Reworking a minibinder against the response regulator PhoP

The target is PhoP, an OmpR-family two-component response regulator from Mucilaginibacter xinganensis.

Target sequence: MPAQPVMLINNGIISMKNIIVISTDSNLAETLTGALPYNFTCAEAFEHPDQLFAQLNRLNPDLVIIDFMLDDLNGGGTVHQIKSDSRWRSLPVIILSEFSAEQMSNKFGSDAMIKKPFNFTELDTLIKQLL

Starting binder sequence: NKELDKKEKELEKAFEKVADDMEDDVDNAEEILKDAEKFFNEAIKKLEKELKEKKLSAEEKADYEQLIKIVKTMIFMLQDYYGILIQ

Folding the sequences together gives this model.
């Protein structure tokens, strides 16, 4: 199914995709919202999977972006938790990382990995491919 | 910087081999990870020494700092993957 066109005008698009961002950079979701036509929400990683799954239930995202470098946790483990659950296994996940290797995206189970720093067009291309 | 690009490619090849070796031999993955940590930390120490001792432009300093961060990320990825393998 091709990606639906999304108006670049702020708010009012009922069909806008919801994307959560799990990162130590608290400004990333706001930055991405200013640059791309999706609804980005800042979210948290959790040591206990039940808290992560409660967050996913509450936010019900169409896609997850996870920064690999999280203060208390590694992003790869978080991807593994999501993909190991039958409810969330098909949820697209993109890893942001200072080091990007497709081999490791496959090993963690993410749908894509993008190297930081990245440009917004590169990220949008991946999002469109996965939605 | 050609010298750092070569170092990065060598480190990437080592990383890929370590990740595959750990997956192929889970019984020995802890030892493989431990040896890899030593190898990558030694590479970081050499880069940090060069960063401190060489007369570098701001661009060159940024290139060294970026490579150091990349290698640190490699170590964290291997540690994270090890945790997945032993589950």
């Amino acid at each position: 199914m091709p990606a639906q066109p999304v108006m670049l005008i702020n708010n009012g698009i009922i069909s806008m995709k919801n994307i959560i961002v799990i990162s130590t950079d608290s400004n990333l979701a706001e930055t991405l919202t200013g640059a791309l036509p999706y609804n980005f929400t800042c979210a948290e990683a959790f040591e206990h999977p039940d808290q992560l799954f409660a967050q996913l239930n509450r936010l019900n995202p169409d896609l997850v972006i996870i920064d690999f470098m999280l203060d208390d946790l590694n992003g790869g483990g978080t991807v593994h938790q999501i993909k190991s659950d039958s409810r969330w296994r098909s949820l697209p996940v993109i890893i942001l990382s200072e080091f990007s290797a497709e081999q490791m995206s496959n090993k963690f189970g993410s749908d894509a990995m993008i190297k930081k720093p990245f440009n917004f067009t590169e990220l949008d291309t991946l999002i469109k491919q996965l939605l | 910087n050609k010298e750092l690009d070569k170092k990065e490619k060598e480190l990437e090849k080592a990383f890929e081999k370590v990740a595959d070796d750990m997956e192929d031999d889970v019984d020995n993955a802890e030892e493989i990870l431990k040896d890899a940590e030593k190898f990558f930390n030694e590479a970081i120490k050499k880069l940090e020494k060069e960063l401190k001792e060489k007369k570098l432009s701001a661009e060159e300093k940024a290139d060294y700092e970026q490579l150091i961060k990349i290698v640190k990320t490699m170590i964290f990825m291997l540690q994270d993957y090890y945790g997945i393998l032993i589950q």

The structures are computer predictions, and so are the changes in binding, which come from a model that scores those predicted interfaces; nothing here was measured.

The first candidate carried E3K+F76Y+Y81Q. On the binder's helix 1, E3 had no steady contact with the target. On helix 3, F76 lay against the target's F68 and M69, and Y81 against its M104, K107 and F108. The binder was predicted to show a loss in affinity relative to the starting design, which remained the best design so far. Y76 kept its neighbors and added the target's N74, but Q81 held only M104, probably because glutamine lacks tyrosine's broad ring.

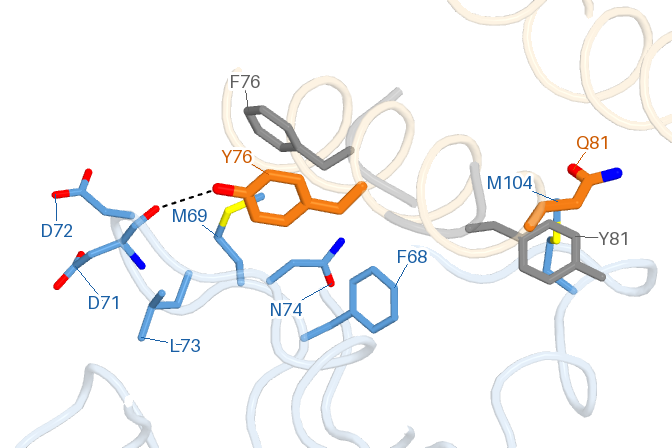
F76Y and Y81Q near the target's F68, M69, N74 and M104, with the old side chains in gray, the new ones in orange and the target's residues in blue. The close-ups each come from a single predicted structure, whose polar contacts are dashed; the text goes by what most predictions agree on, which may be fewer bonds.

The next candidate, M77F+D80E+I84L, changed helix 3 alone. M77 sat among the target's F68, F99, M104, F108 and M113, D80 hydrogen-bonded to the backbone of G76 and G77, and I84 touched H80 and F108. With these swaps in place, predicted binding fell sharply, and they were dropped. F77 lost F99 and M113, while E80 bonded to N74 instead of the glycines. Glutamate's extra length may suit that spot poorly, though the three swaps can't be separated.

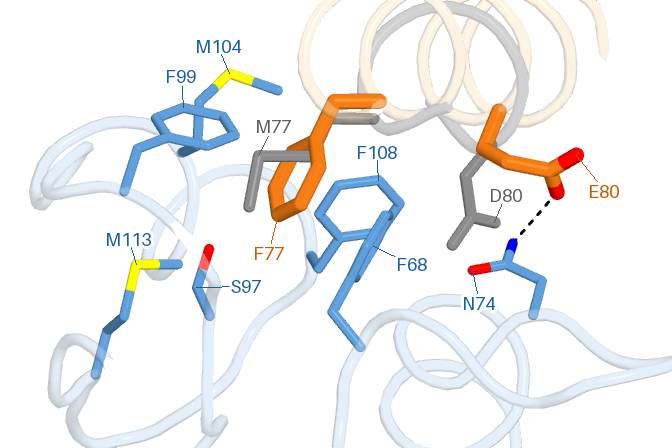
M77F and D80E near the target's F68, N74, F99, M104 and F108.

E16M+A19G came next, both on helix 1. E16 touched the target's Q103 and bonded to it through its own backbone; A19 rested on K107. Following the swaps, predicted binding to the target was greatly reduced, so the starting design still led. M16 still touched Q103 but without the backbone bond, and G19 reached nothing steadily. Glycine has no side chain to offer and tends to loosen helices, which may have contributed.

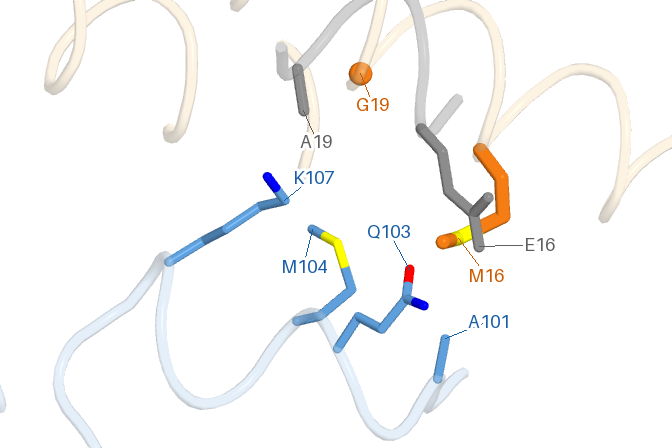
E16M and A19G near the target's Q103, M104 and K107.

Another candidate combined E12Q+D20S on helix 1 with I70V on helix 3. E12 and I70 both lay on the target's F99, while D20 hydrogen-bonded to Q103 and formed a salt bridge with K107. The model expected a loss in affinity relative to the best design so far, which was kept. Q12 and V70 stayed on F99, but S20 had no steady contact. Losing a negative charge opposite the positive K107 is a likely part of the cost.

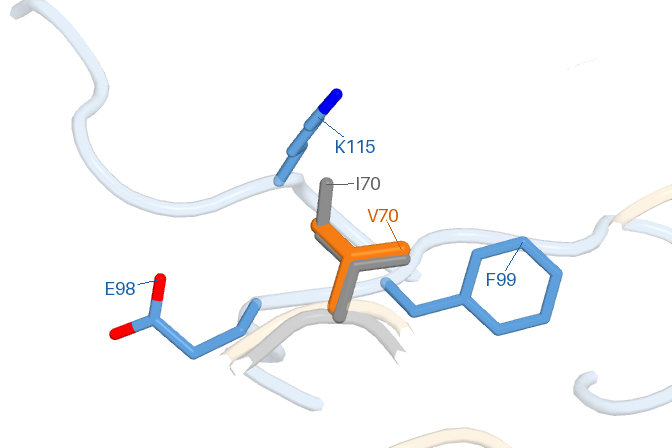
I70V near the target's E98, F99 and K115.

K69D+I84M followed, both on helix 3. K69 lay against the target's E98, and I84 against H80 and F108. With the pair in place, predicted binding fell, and neither swap was kept. M84 held both of its neighbors, whereas D69 only grazed E98. Two negative side chains facing each other would be expected to repel.

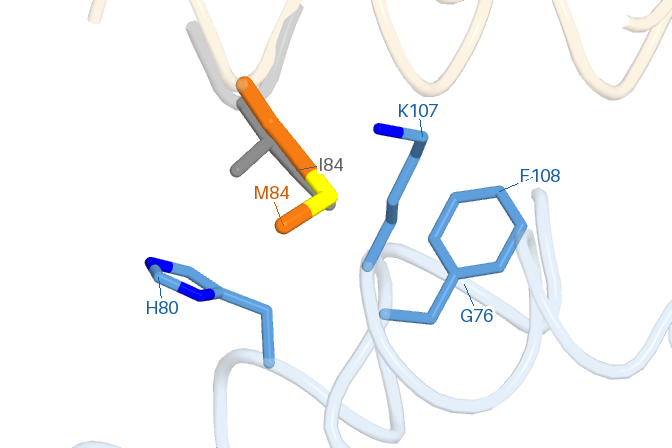
I84M near the target's H80, K107 and F108.

The E12V+F76P candidate altered helix 1 and helix 3. E12 touched the target's F99; F76 touched F68 and M69. Following the swaps, predicted binding was about unaltered, and the best design so far stayed in place. V12 remained on F99, while P76 came only loosely near N74. Proline usually disturbs a helix, so the contacts don't explain why the result held level.

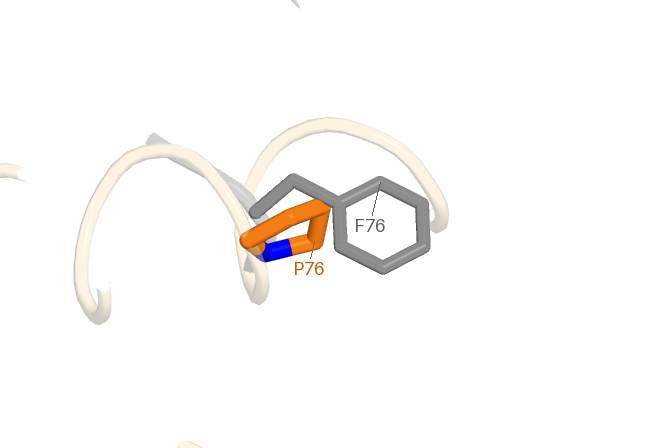
F76P, with the old binder laid onto the new pose and no target residue close enough to be drawn.

E23D+M77F+I84L brought back two earlier swaps beside a new one on helix 1, where E23 formed a salt bridge with the target's K107. M77 and I84 began with the contacts already described. The prediction was a large loss in affinity relative to the best design so far, which was unchanged. D23 kept its salt bridge, and L84 kept H80 and F108, but F77 again lost F99 and M113. A stiff ring may fill this pocket less well than flexible methionine, though I84L was present both times.

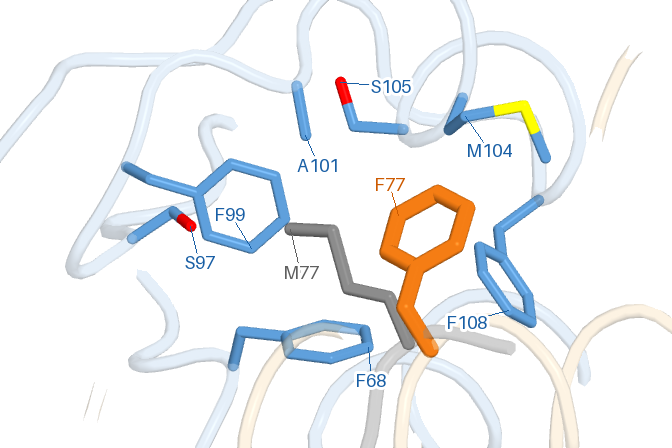
M77F near the target's F68, F99, M104 and F108.

Y81Q+I84V paired two positions near the end of helix 3. Y81 lay on the target's M104, K107 and F108, and I84 on H80 and F108. With both swaps made, predicted binding fell steeply, and they were left out. Q81 lost F108, and V84 lost both of its old neighbors, only skimming K107. Less greasy surface against F108 is a reasonable explanation.

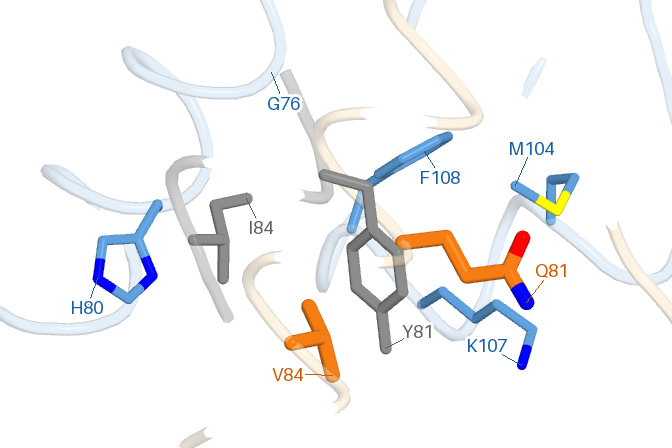
Y81Q and I84V near the target's H80, M104, K107 and F108.

Q66K+F76Y+Y81R also fell on helix 3. Q66 loosely approached the target's E98, K115 and K116, while F76 and Y81 had their usual contacts. Following these swaps, predicted binding was greatly reduced, and the best design so far stood. The model didn't settle on a trustworthy arrangement for this complex, so no new contacts can be read from it, nor a cause.

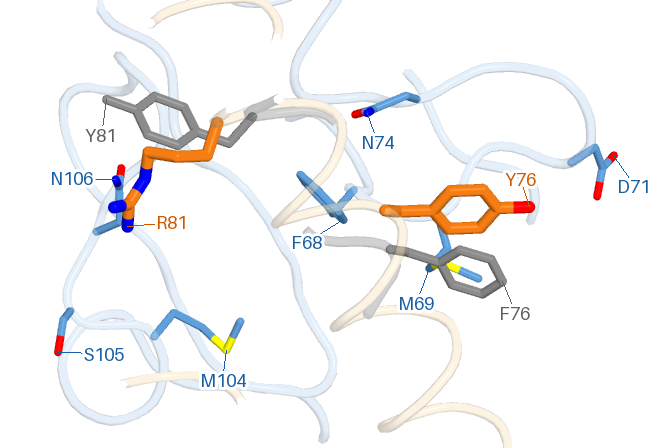
F76Y and Y81R near the target's F68, M69, N74 and M104.

T73N+F76W+D80S was another helix 3 set. T73 touched the target's F68 and F99, F76 touched F68 and M69, and D80 bonded to the backbone of G76 and G77. The binder was predicted to lose affinity relative to the best design so far, so none was carried forward. N73 gained a hydrogen bond to S97, and W76 reached N74, but S80 kept only F108. The shorter, uncharged serine probably gave up more than the other two gained.

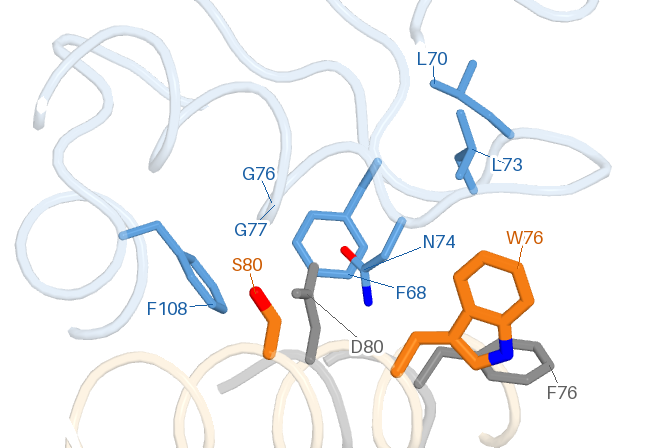
D80S and F76W near the target's F68, N74, G76, G77 and F108.

K69R+I70E put two charged side chains side by side on helix 3, where K69 had touched the target's E98 and I70 its F99. With both in place, predicted binding stayed about level, and the best design so far was retained. R69 formed a salt bridge with E98, and E70 formed one with K115 while still touching F99. Trading a greasy side chain for a charged one may have offset what the salt bridges added.

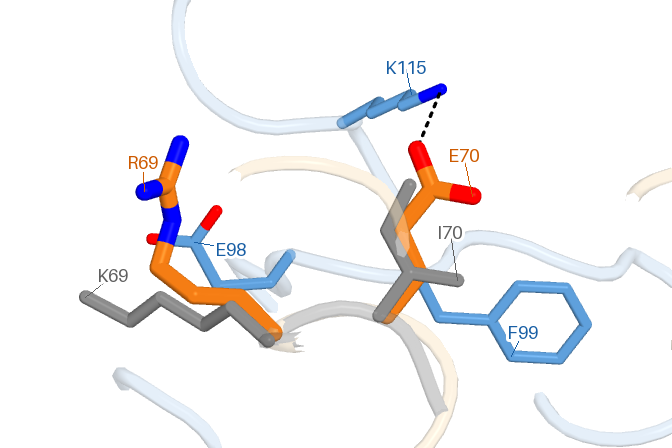
I70E and K69R near the target's E98, F99 and K115.

I70M+Y81A again changed helix 3. I70 lay on the target's F99, and Y81 on M104, K107 and F108. Following the swaps, predicted binding was greatly reduced, and both were discarded. M70 held F99, but A81 touched only M104. Removing the large ring probably left a gap, though I70M may have shared in the loss.

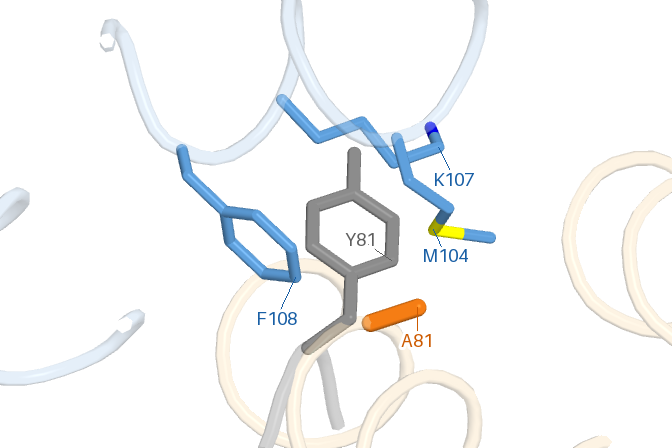
Y81A near the target's M104, K107 and F108.

E16N+E23D returned to helix 1. E16 touched the target's Q103 and bonded to it through its backbone, and E23 formed a salt bridge with K107. The model forecast a gain in affinity over the best design so far, so both swaps were carried forward. N16 still touched Q103, without the backbone bond, and D23 kept its salt bridge while lying closer against K107. Several contacts elsewhere disappeared, so the contacts explain the gain only in part.

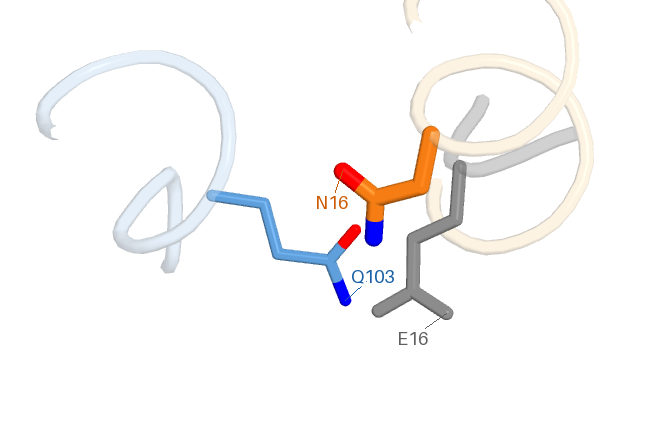
E16N near the target's Q103.

L78V+Q87Y was built on that new best. L78, on helix 3, only brushed the target's M104, and Q87, in the end loop, only brushed H80. With these swaps, predicted binding dropped sharply, and they were not kept. Neither new side chain made steady contact. D20's salt bridge with K107 vanished too, which may have hurt, but the contacts don't fully account for so large a drop.

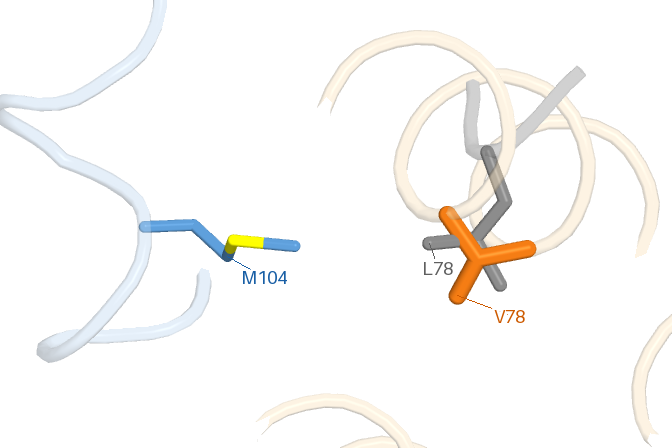
L78V near the target's M104.

E8Q+M74F joined helix 1 and helix 3. E8 merely skimmed the target's F99, while M74 lay firmly on it. Following the swaps, predicted binding to the target was enhanced, and both joined the best design so far. Q8 still only skimmed F99, and E98 beside it; F74 stayed on F99. A ring against a ring is a plausible source of the gain, though E8Q came with it.

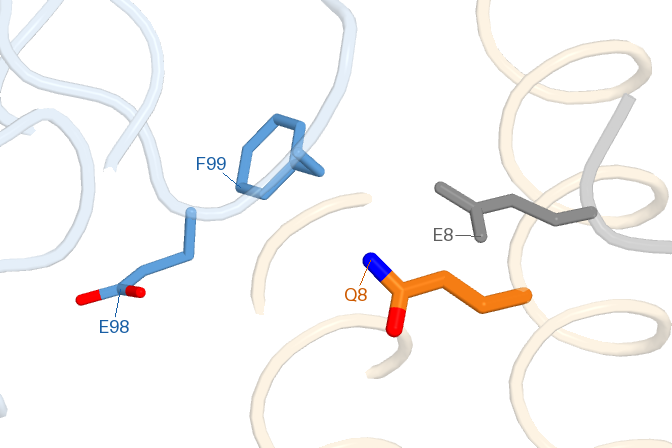
E8Q near the target's E98 and F99.

I44L+F76Y touched helix 2, where I44 faced no target residue, and helix 3, where F76 now had no steady contact either. The candidate was predicted to show a loss in affinity relative to the best design so far, which was left alone. Y76 gained the target's D72, but D20's salt bridge with K107 was lost, a likely part of the cost.

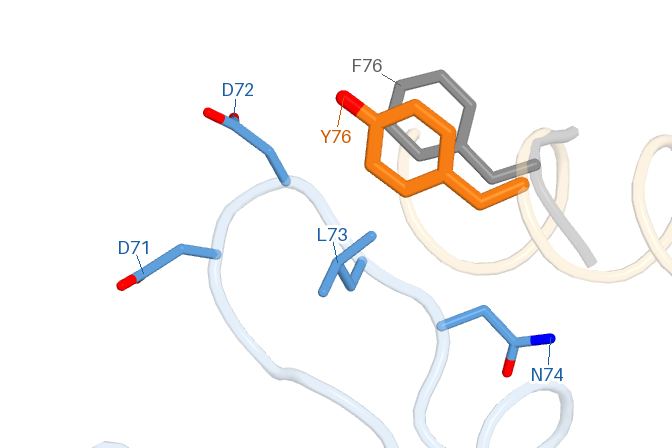
F76Y near the target's D71, D72, L73 and N74.

F74I+M77V tried smaller greasy side chains on helix 3. F74 lay on the target's F99, and M77 on F68, N74, F99 and F108. With the swaps made, predicted binding stayed about level, and the best design so far was kept. I74 held F99; V77 gave up F99 but reached M104. Similar greasy character may explain the similar result.

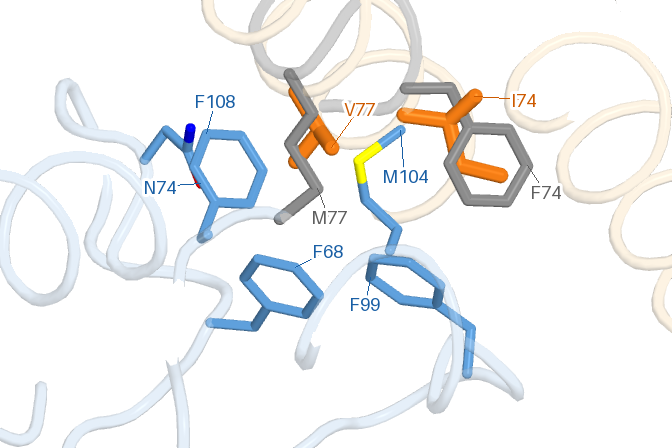
M77V and F74I near the target's F68, N74, F99, M104 and F108.

F15L+D23I+Q66L changed two positions on helix 1 and one on helix 3. F15 lay on the target's F99 and M104, D23 formed a salt bridge with K107, and Q66 loosely approached M69 and E98. Following the swaps, predicted binding was enhanced, and all three were carried forward. L15 kept only M104, and I23 had no steady contact, but L66 settled against M69 and E98. A greasy side chain beside M69 probably helped, though the three weren't tested apart.

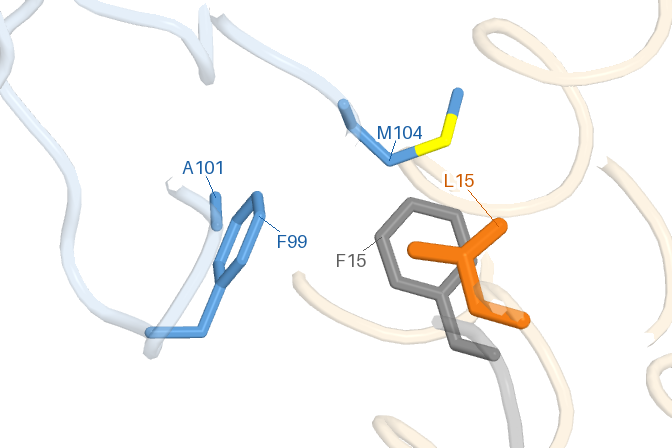
F15L near the target's F99, A101 and M104.

This last candidate was the best overall, predicted to bind far more strongly than the starting design. It combines E8Q+F15L+E16N+E23I+Q66L+M74F.

Final binder sequence: NKELDKKQKELEKALNKVADDMIDDVDNAEEILKDAEKFFNEAIKKLEKELKEKKLSAEEKADYELLIKIVKTFIFMLQDYYGILIQ

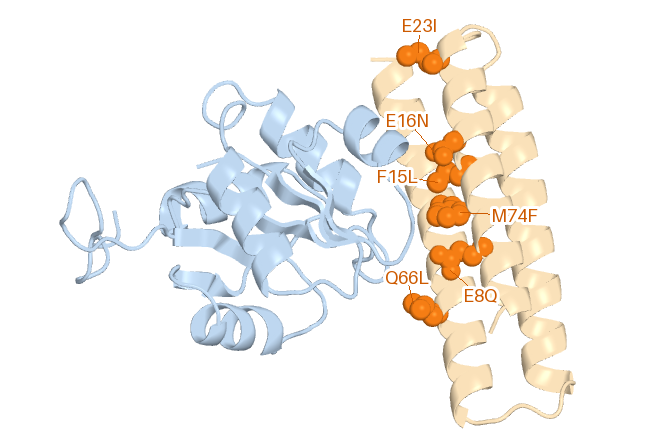
The whole final complex, with the target in pale blue, the binder in pale orange and the side chains that differ from the start as orange spheres.

What the predictions favor is a greasy face on helix 3, set against the target's F68, F99, M104 and F108. Y81 looks worth keeping: glutamine, arginine and alanine there all came with losses. So did leucine, methionine and valine in place of I84. Position 77 suits a flexible or compact greasy side chain better than phenylalanine, which twice came with a large loss. Position 74 needs a greasy side chain on F99, and phenylalanine served well. Most of these swaps came in company, so each lesson is a lean, not a proof.

Charge matters at the edges. D20 is best left able to pair with the target's K107, and D80 able to reach the loop around N74 and G76; replacing either came with losses. Position 23 is freer, since aspartate and isoleucine both appeared in gains. Position 69 should avoid a negative charge facing E98. At position 66, leucine came with a gain and lysine with a large loss.

Position 16 accepted asparagine beside Q103, while methionine there, paired with glycine at 19, came with a large loss. At position 76, tyrosine and tryptophan brought new contacts but never a predicted gain. An added contact, then, is a reason to test a swap, not a reason to trust it.